# Fitting a nanobody to the phosphocarrier protein HPr

One face of HPr, a phosphocarrier protein from Bacillota, poses a mixed chemical problem. Two phenylalanines lie beside a lysine and a run of acidic residues, so a binder has to cover greasy surface without stranding nearby charges away from water.

The target sequence: MVEKKVVVKNETGLHARPAAALVQFVKGIPGDVELVKEGKVANAKSIFSVMSLGISKDTEILVRVTGEDEEEHCEKVVEFIENLTD

The starting nanobody: EVQLVESGGGLVQPGGSLRLSCAASGFTFIIYDMGWFRQAPGQEREFVALIGAIIRGADYSDSARGRFTISRDNAKNTVYLQMNSLKPEDTGVYFCAASLKINRRLPEDYKYWGQGTQVTVSS

Structure prediction before any mutation:
């Protein structure tokens, strides 16, 4: 299990289209991918789970990955979140 | 089964152009950085170009910069190398490669490799 911090930079955060884009990206990653905000854990492969966290611009979250190549996959998810656009 | 299949190599005169293609299957293409490497006989594999999965920014070796352009089409799981102003020293086998690591120029950082396509630049 690997965790890495990331700050969400896009104006709308992880709502609607950015959340859908993240879920589509993450679905291609084997294993468990989770987002953590203030102790709440969401399955990053479920759009409703992600949106339930209420992640807005400038929110710090943890990306948690468990499975094959978890370090590399975690870095990719962090890179994806850092470069989200509206 | 992971496959990277290069095509588009051939014999060309100095100053000519070639477009290489690499069709990927068996892995989640959109999360991988993609690279092109080349190898002349008796030489080690040499970095040519890479393109990021997310930022899609390209990086080039000094010898490729200004002459070669890497691109990717995520809908077709394909990466390309447009090679212009070819020189005899560009001769070699060109390999497509995939890495989960970000922005890496070393062959050991690449997980999957194609079989290569021969490029020969000769009068």

All structures and binding outcomes here were computed, and none was measured. Numbering runs sequentially along each chain, without an antibody scheme. Every substitution was in the nanobody's binding loops, CDR1 to CDR3.

Round 1. The substitutions were T to L at position 28, in CDR1, and A to D at position 53, in CDR2. T28 had hydrogen-bonded to the backbone of target G28, and A53 had grazed target K76. Relative to the starting design, the pair made a far poorer predicted binder. No reliable pose emerged to show why.

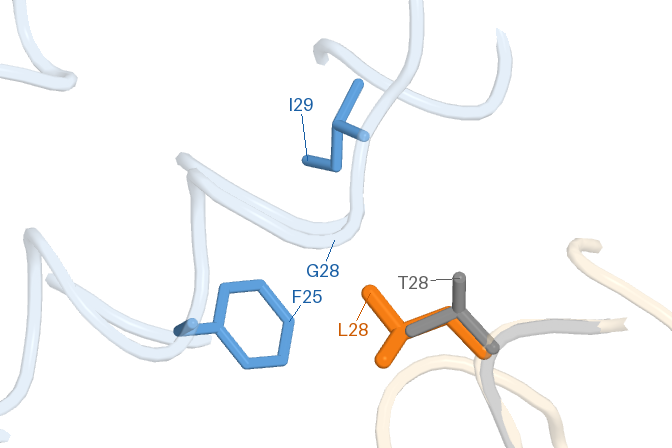
T to L at position 28, laid onto the earlier pose near target F25, G28 and I29, with the old side chain gray, the new one orange and the target blue. Dashes in these pictures mark polar contacts in a single prediction; the text follows the consensus of the predictions, so the two can differ.

Round 2. Y to D at position 32, in CDR1, came with A to W at position 53. Both old residues had lightly touched target K76. Much predicted affinity was lost, along with any dependable pose. Removing one ring and adding another may have distorted the fit around that lysine.

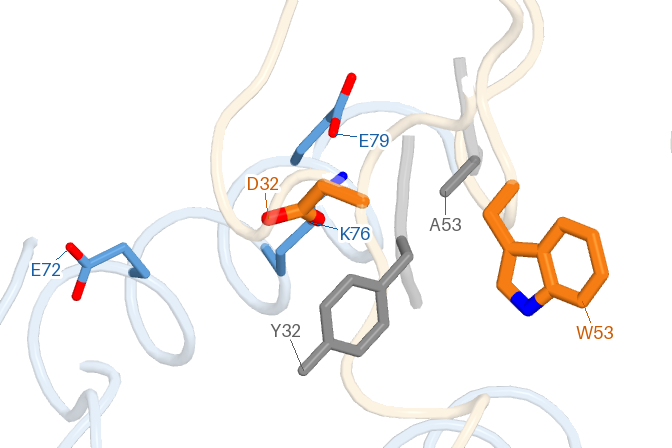
Y to D at position 32 and A to W at position 53, laid onto the earlier pose near target E72, K76 and E79.

Round 3. CDR3 received I to V at position 102 and K to D at position 111. I102 had rested against target E75, K76 and E79, while K111 had formed salt bridges with target E68 and D69. Following these substitutions, the nanobody was predicted to bind far more weakly. Its placement was uncertain, but an aspartate facing those acids would plausibly be repelled.

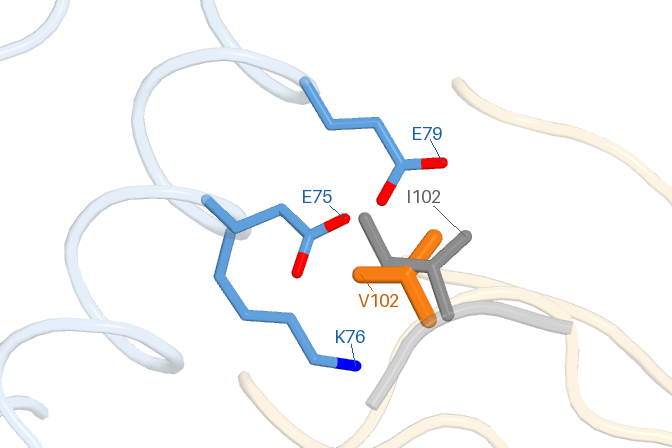
I to V at position 102, beside target E75, K76 and E79.

Round 4. I to V at position 102 returned, with I to V at position 31, in CDR1. I31 had leaned on target F25 and made a backbone hydrogen bond to target K76. When both entered the running best, modelled binding was weakened. The pose was unresolved, leaving the effect of each lost methyl group unclear.

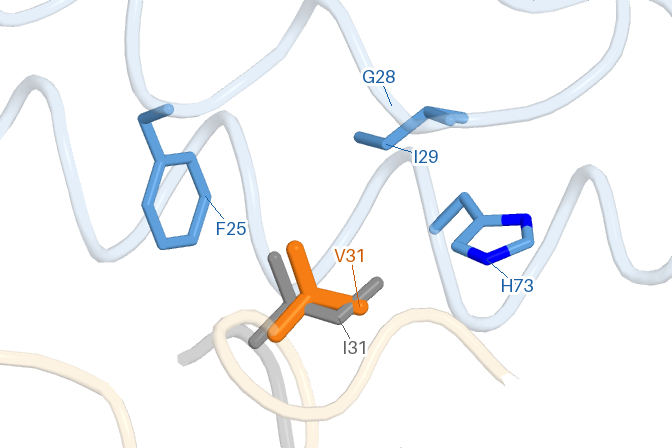
I to V at position 31, beside target F25, G28, I29 and H73.

Round 5. I to G at position 55, in CDR2, accompanied L to R at position 100, in CDR3. I55 had touched target N83, and L100 had lain across target D69, E72 and H73. This variant underperformed the running best in predicted binding and had no trustworthy pose. Glycine may have loosened its loop, or arginine may have fitted poorly despite the nearby acids.

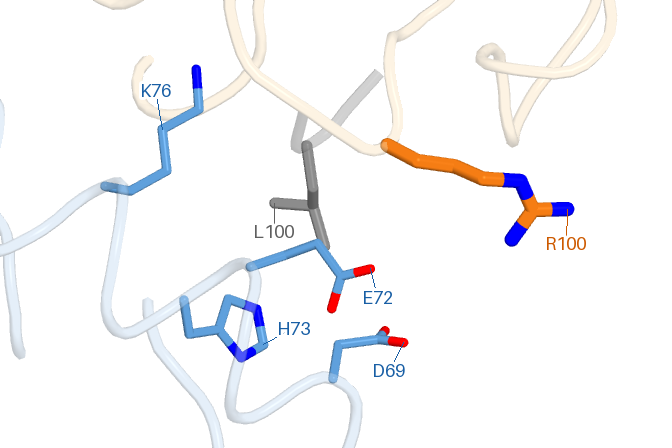
L to R at position 100, laid onto the earlier pose near target D69, E72, H73 and K76.

Round 6. T to S at position 28 and I to V at position 31 shortened the residues touching target G28 and F25, respectively. The pair made a better predicted binder, which replaced the start as the running best. S28 stayed against target G28 without the hydrogen bond. V31 kept its backbone bond and nestled against target F25, I29 and K76, while binder I30 gained contact with F25. Smaller side chains perhaps let CDR1 settle more snugly.

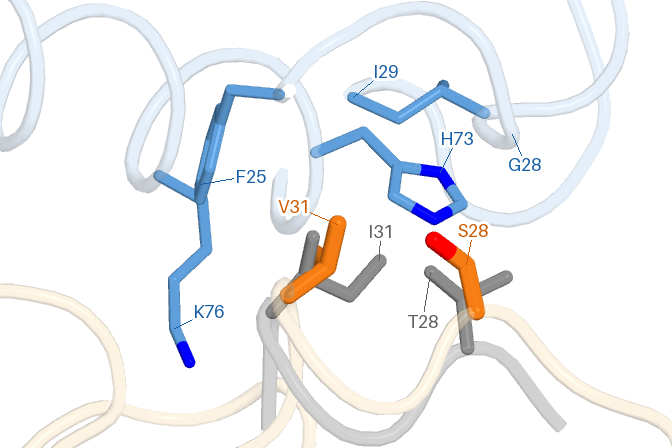
T to S at position 28 and I to V at position 31, beside target F25, G28, I29, H73 and K76.

Round 7. S to T at position 28, against target G28, was paired with A to E at position 53, at the edge of target K76. Computed affinity fell steeply, and no pose was convincing. Glutamate might complement lysine, but the failures of aspartate and tryptophan here suggested limited room, although each had a companion substitution.

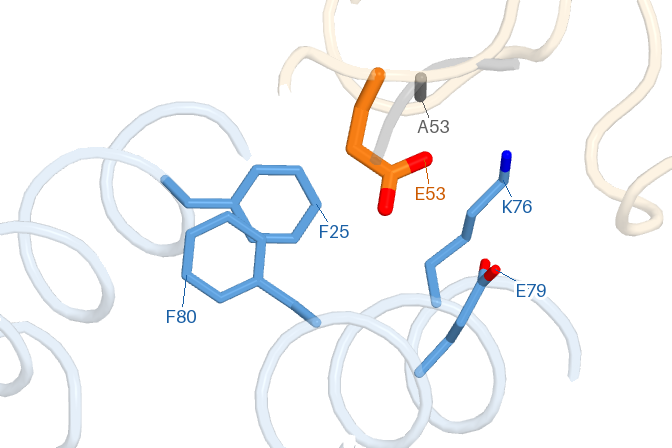
A to E at position 53, beside target F25, K76, E79 and F80.

Round 8. Y to F at position 32 joined K to D at position 111. Y32 had brushed target K76, and K111 had paired with target E68 and D69. The nanobody was expected to bind far more weakly and could not be placed reliably. Charge reversal, shared with round 3, seemed a likelier cause than the missing hydroxyl.

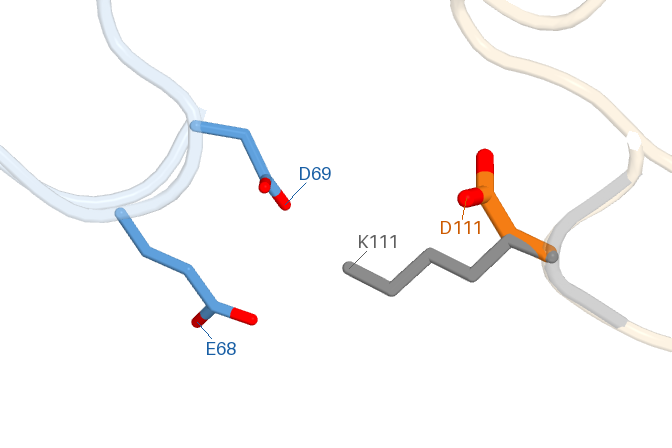
K to D at position 111, laid onto the earlier pose near target E68 and D69.

Round 9. The sole substitution was I to V at position 54, in CDR2, where isoleucine had contacted target F25, K76, E79 and F80. Predicted binding improved, and this became the running best. V54 touched target F25, E79, F80 and N83, and neither it nor binder V31 still packed against K76. Valine probably fitted this patch more comfortably while remaining hydrophobic.

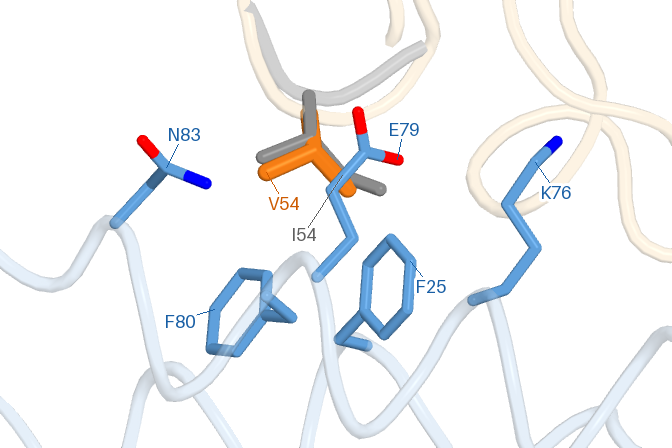
I to V at position 54, beside target F25, K76, E79, F80 and N83.

Round 10. I to S at position 30, in CDR1, came with S to T at position 99, in CDR3. I30 had covered part of target F25, and S99 had made a backbone hydrogen bond to target K76. The variant fell far behind the running best in modelled binding. S30 scarcely reached F25, T99 held no lasting contact, and binder K111 lost its bridge to target E68. These losses apparently outweighed a new hydrogen bond from binder S28 to target G28.

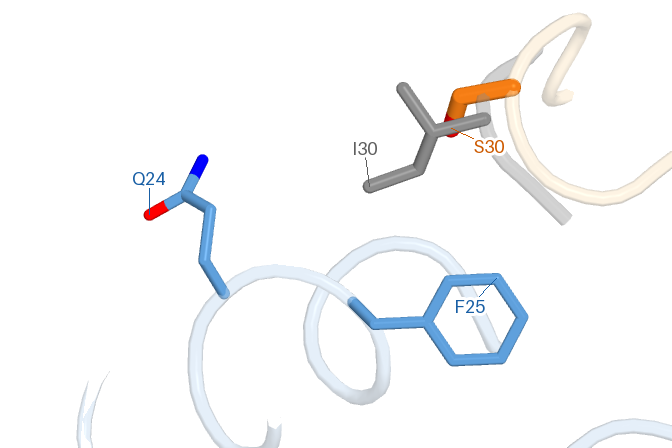
I to S at position 30, beside target Q24 and F25.

Round 11. V to T at position 31 accompanied V to Y at position 54. Both valines had helped cover target F25. Relative to the running best, the result was a poorer predicted binder. T31 preserved valine's contacts. Y54 hydrogen-bonded to target Q24 but gave up E79 and N83, and binder K111 lost target E68. Either added polarity or added bulk could have suited the phenylalanine patch badly.

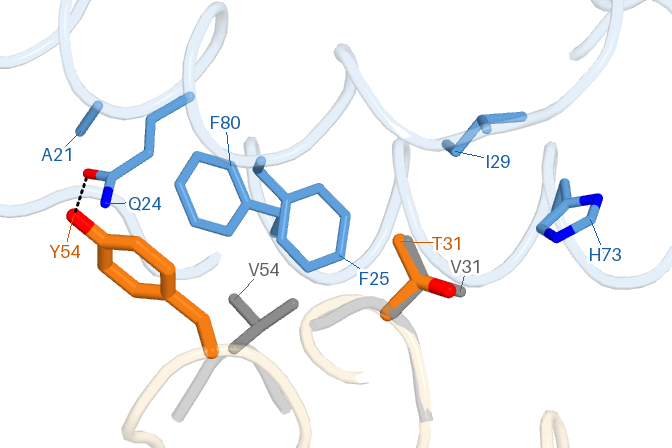
V to T at position 31 and V to Y at position 54, with the old binder laid onto the new pose near target A21, Q24, F25, I29, H73 and F80.

Round 12. V to I at position 31 was combined with G to R at position 57, in CDR2. V31 had packed against target F25 and I29, whereas G57 had no persistent partner. Predicted affinity was gained, and both substitutions were carried forward. I31 kept F25 and the backbone bond to target K76 but lost I29, and R57 found no steady partner. The contacts did not explain the gain.

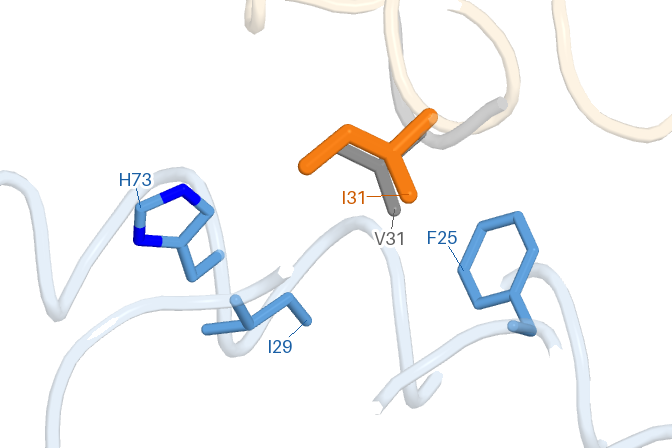
V to I at position 31, beside target F25, I29 and H73.

Round 13. I to Q at position 31 and V to W at position 54 replaced two residues lying against target F25. Afterward, the nanobody was predicted to bind far more weakly. Q31 added a hydrogen bond to the F25 backbone and contact with target I29, but W54 lost target E79 and binder S28 left target G28. As in round 11, polarity or bulk may have spoiled the fit.

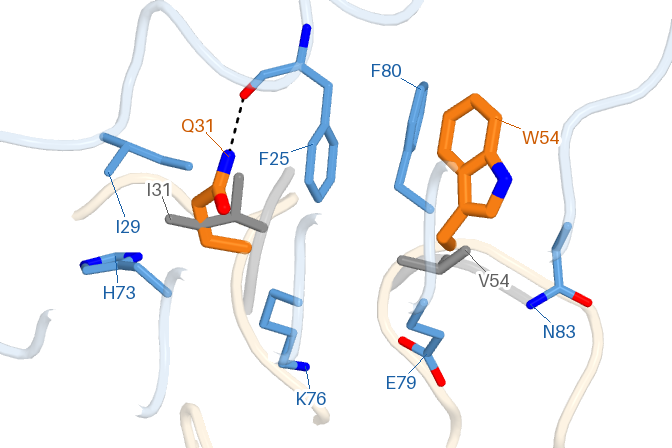
I to Q at position 31 and V to W at position 54, beside target F25, I29, H73, K76, E79, F80 and N83.

Round 14. I to V at position 31, on target F25, joined L to R at position 100, on target D69, E72 and H73. With both introduced, computed binding was greatly weakened, and no credible pose remained. Since valine had been tolerated earlier, suspicion fell on arginine, also present in round 5.

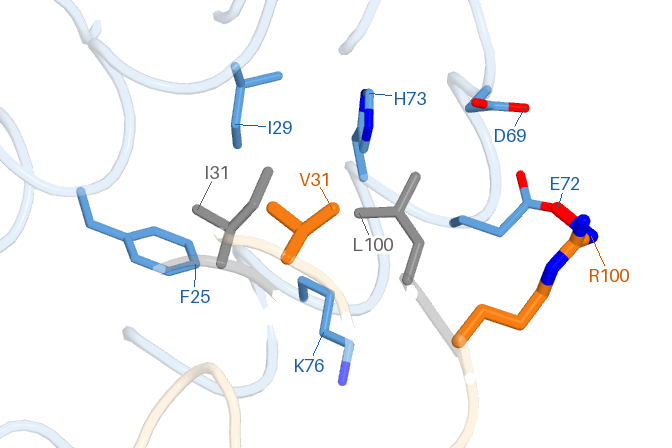
I to V at position 31 and L to R at position 100, beside target F25, I29, D69, E72, H73 and K76.

Round 15. I to V at position 31 was paired with K to D at position 111, changing residues that met target F25 and the E68 and D69 pair, respectively. This variant greatly underperformed the running best in predicted binding. V31 touched target F25 and G28, and binder S28 and L100 gained hydrogen bonds, but D111 had no stable contact. The missing salt bridges were the likeliest cause.

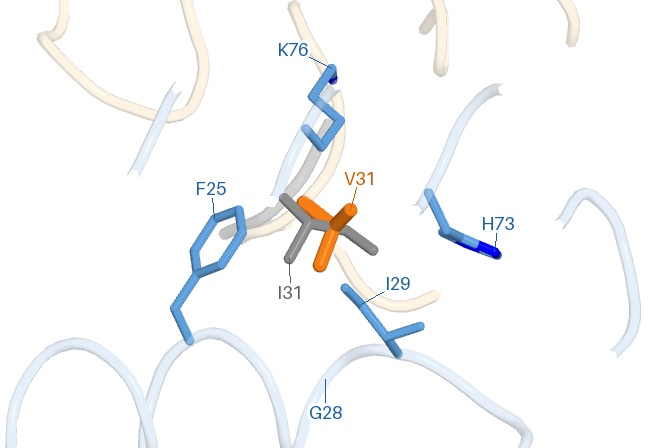
I to V at position 31, beside target F25, G28, I29, H73 and K76.

Round 16. S to T at position 28 added a methyl group to the residue resting on target G28. Relative to the running best, it made a poorer predicted binder. T28 kept that contact and added a hydrogen bond to the G28 backbone, so the contacts alone offered no explanation. Its branched side chain may have constrained the loop.

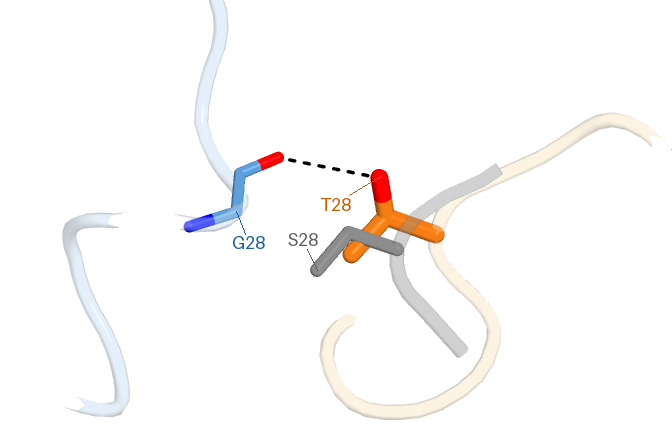
S to T at position 28, beside target G28.

Round 17. I to Q at position 55 came with K to H at position 111. I55 had touched target N83, and K111 had bridged target E68 and D69. As a result of the pair, predicted affinity was lost. Q55 still touched N83, H111 hydrogen-bonded to target E72, and binder K101 also reached E72. A mostly neutral histidine probably could not replace lysine's salt bridges.

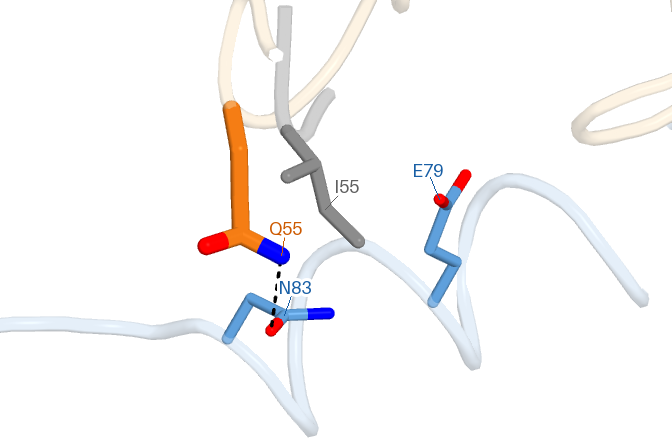
I to Q at position 55, beside target E79 and N83.

The overall best design came from round 12 and carried T to S at position 28, I to V at position 54 and G to R at position 57. It was predicted to bind far better than the start, with a confidently modelled interface.

Its sequence: EVQLVESGGGLVQPGGSLRLSCAASGFSFIIYDMGWFRQAPGQEREFVALIGAVIRRADYSDSARGRFTISRDNAKNTVYLQMNSLKPEDTGVYFCAASLKINRRLPEDYKYWGQGTQVTVSS

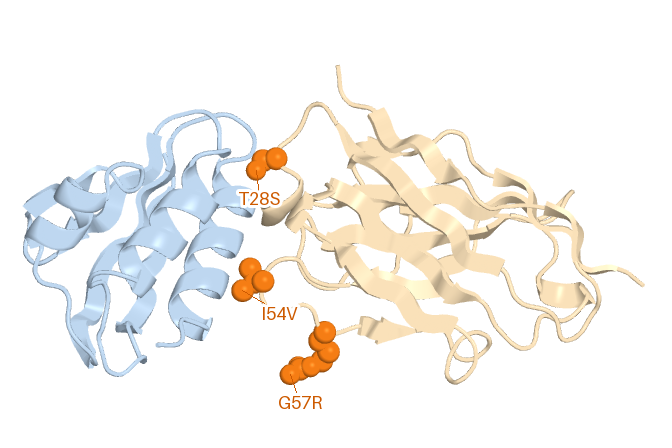
The final complex, with HPr pale blue, the nanobody pale orange and side chains that differ from the start as orange spheres.

The predictions favored modest hydrophobic side chains over target F25 and F80: isoleucine at binder positions 30 and 31, with valine tolerated at 31, and valine at 54. Serine was preferred at 28, against the target's loop. Only the preferences for S28 and V54 were isolated by single substitutions, and the contribution of R57 remained unclear.

Along the target's charged stretch, the favored design packed with binder I55, L100 and I102. It also paired opposite charges, setting binder D33, which was never varied, against target K76, and binder K111 against target E68 and D69. The predictions disfavored variants with an acid or histidine at 111, arginine at 100, larger residues at 53, aromatic rings at 54 or polar residues at 30 and 31, though all of these came in pairs. Extra hydrogen bonds did not reliably improve predicted binding, which seemed to depend more on close fit and matched charge.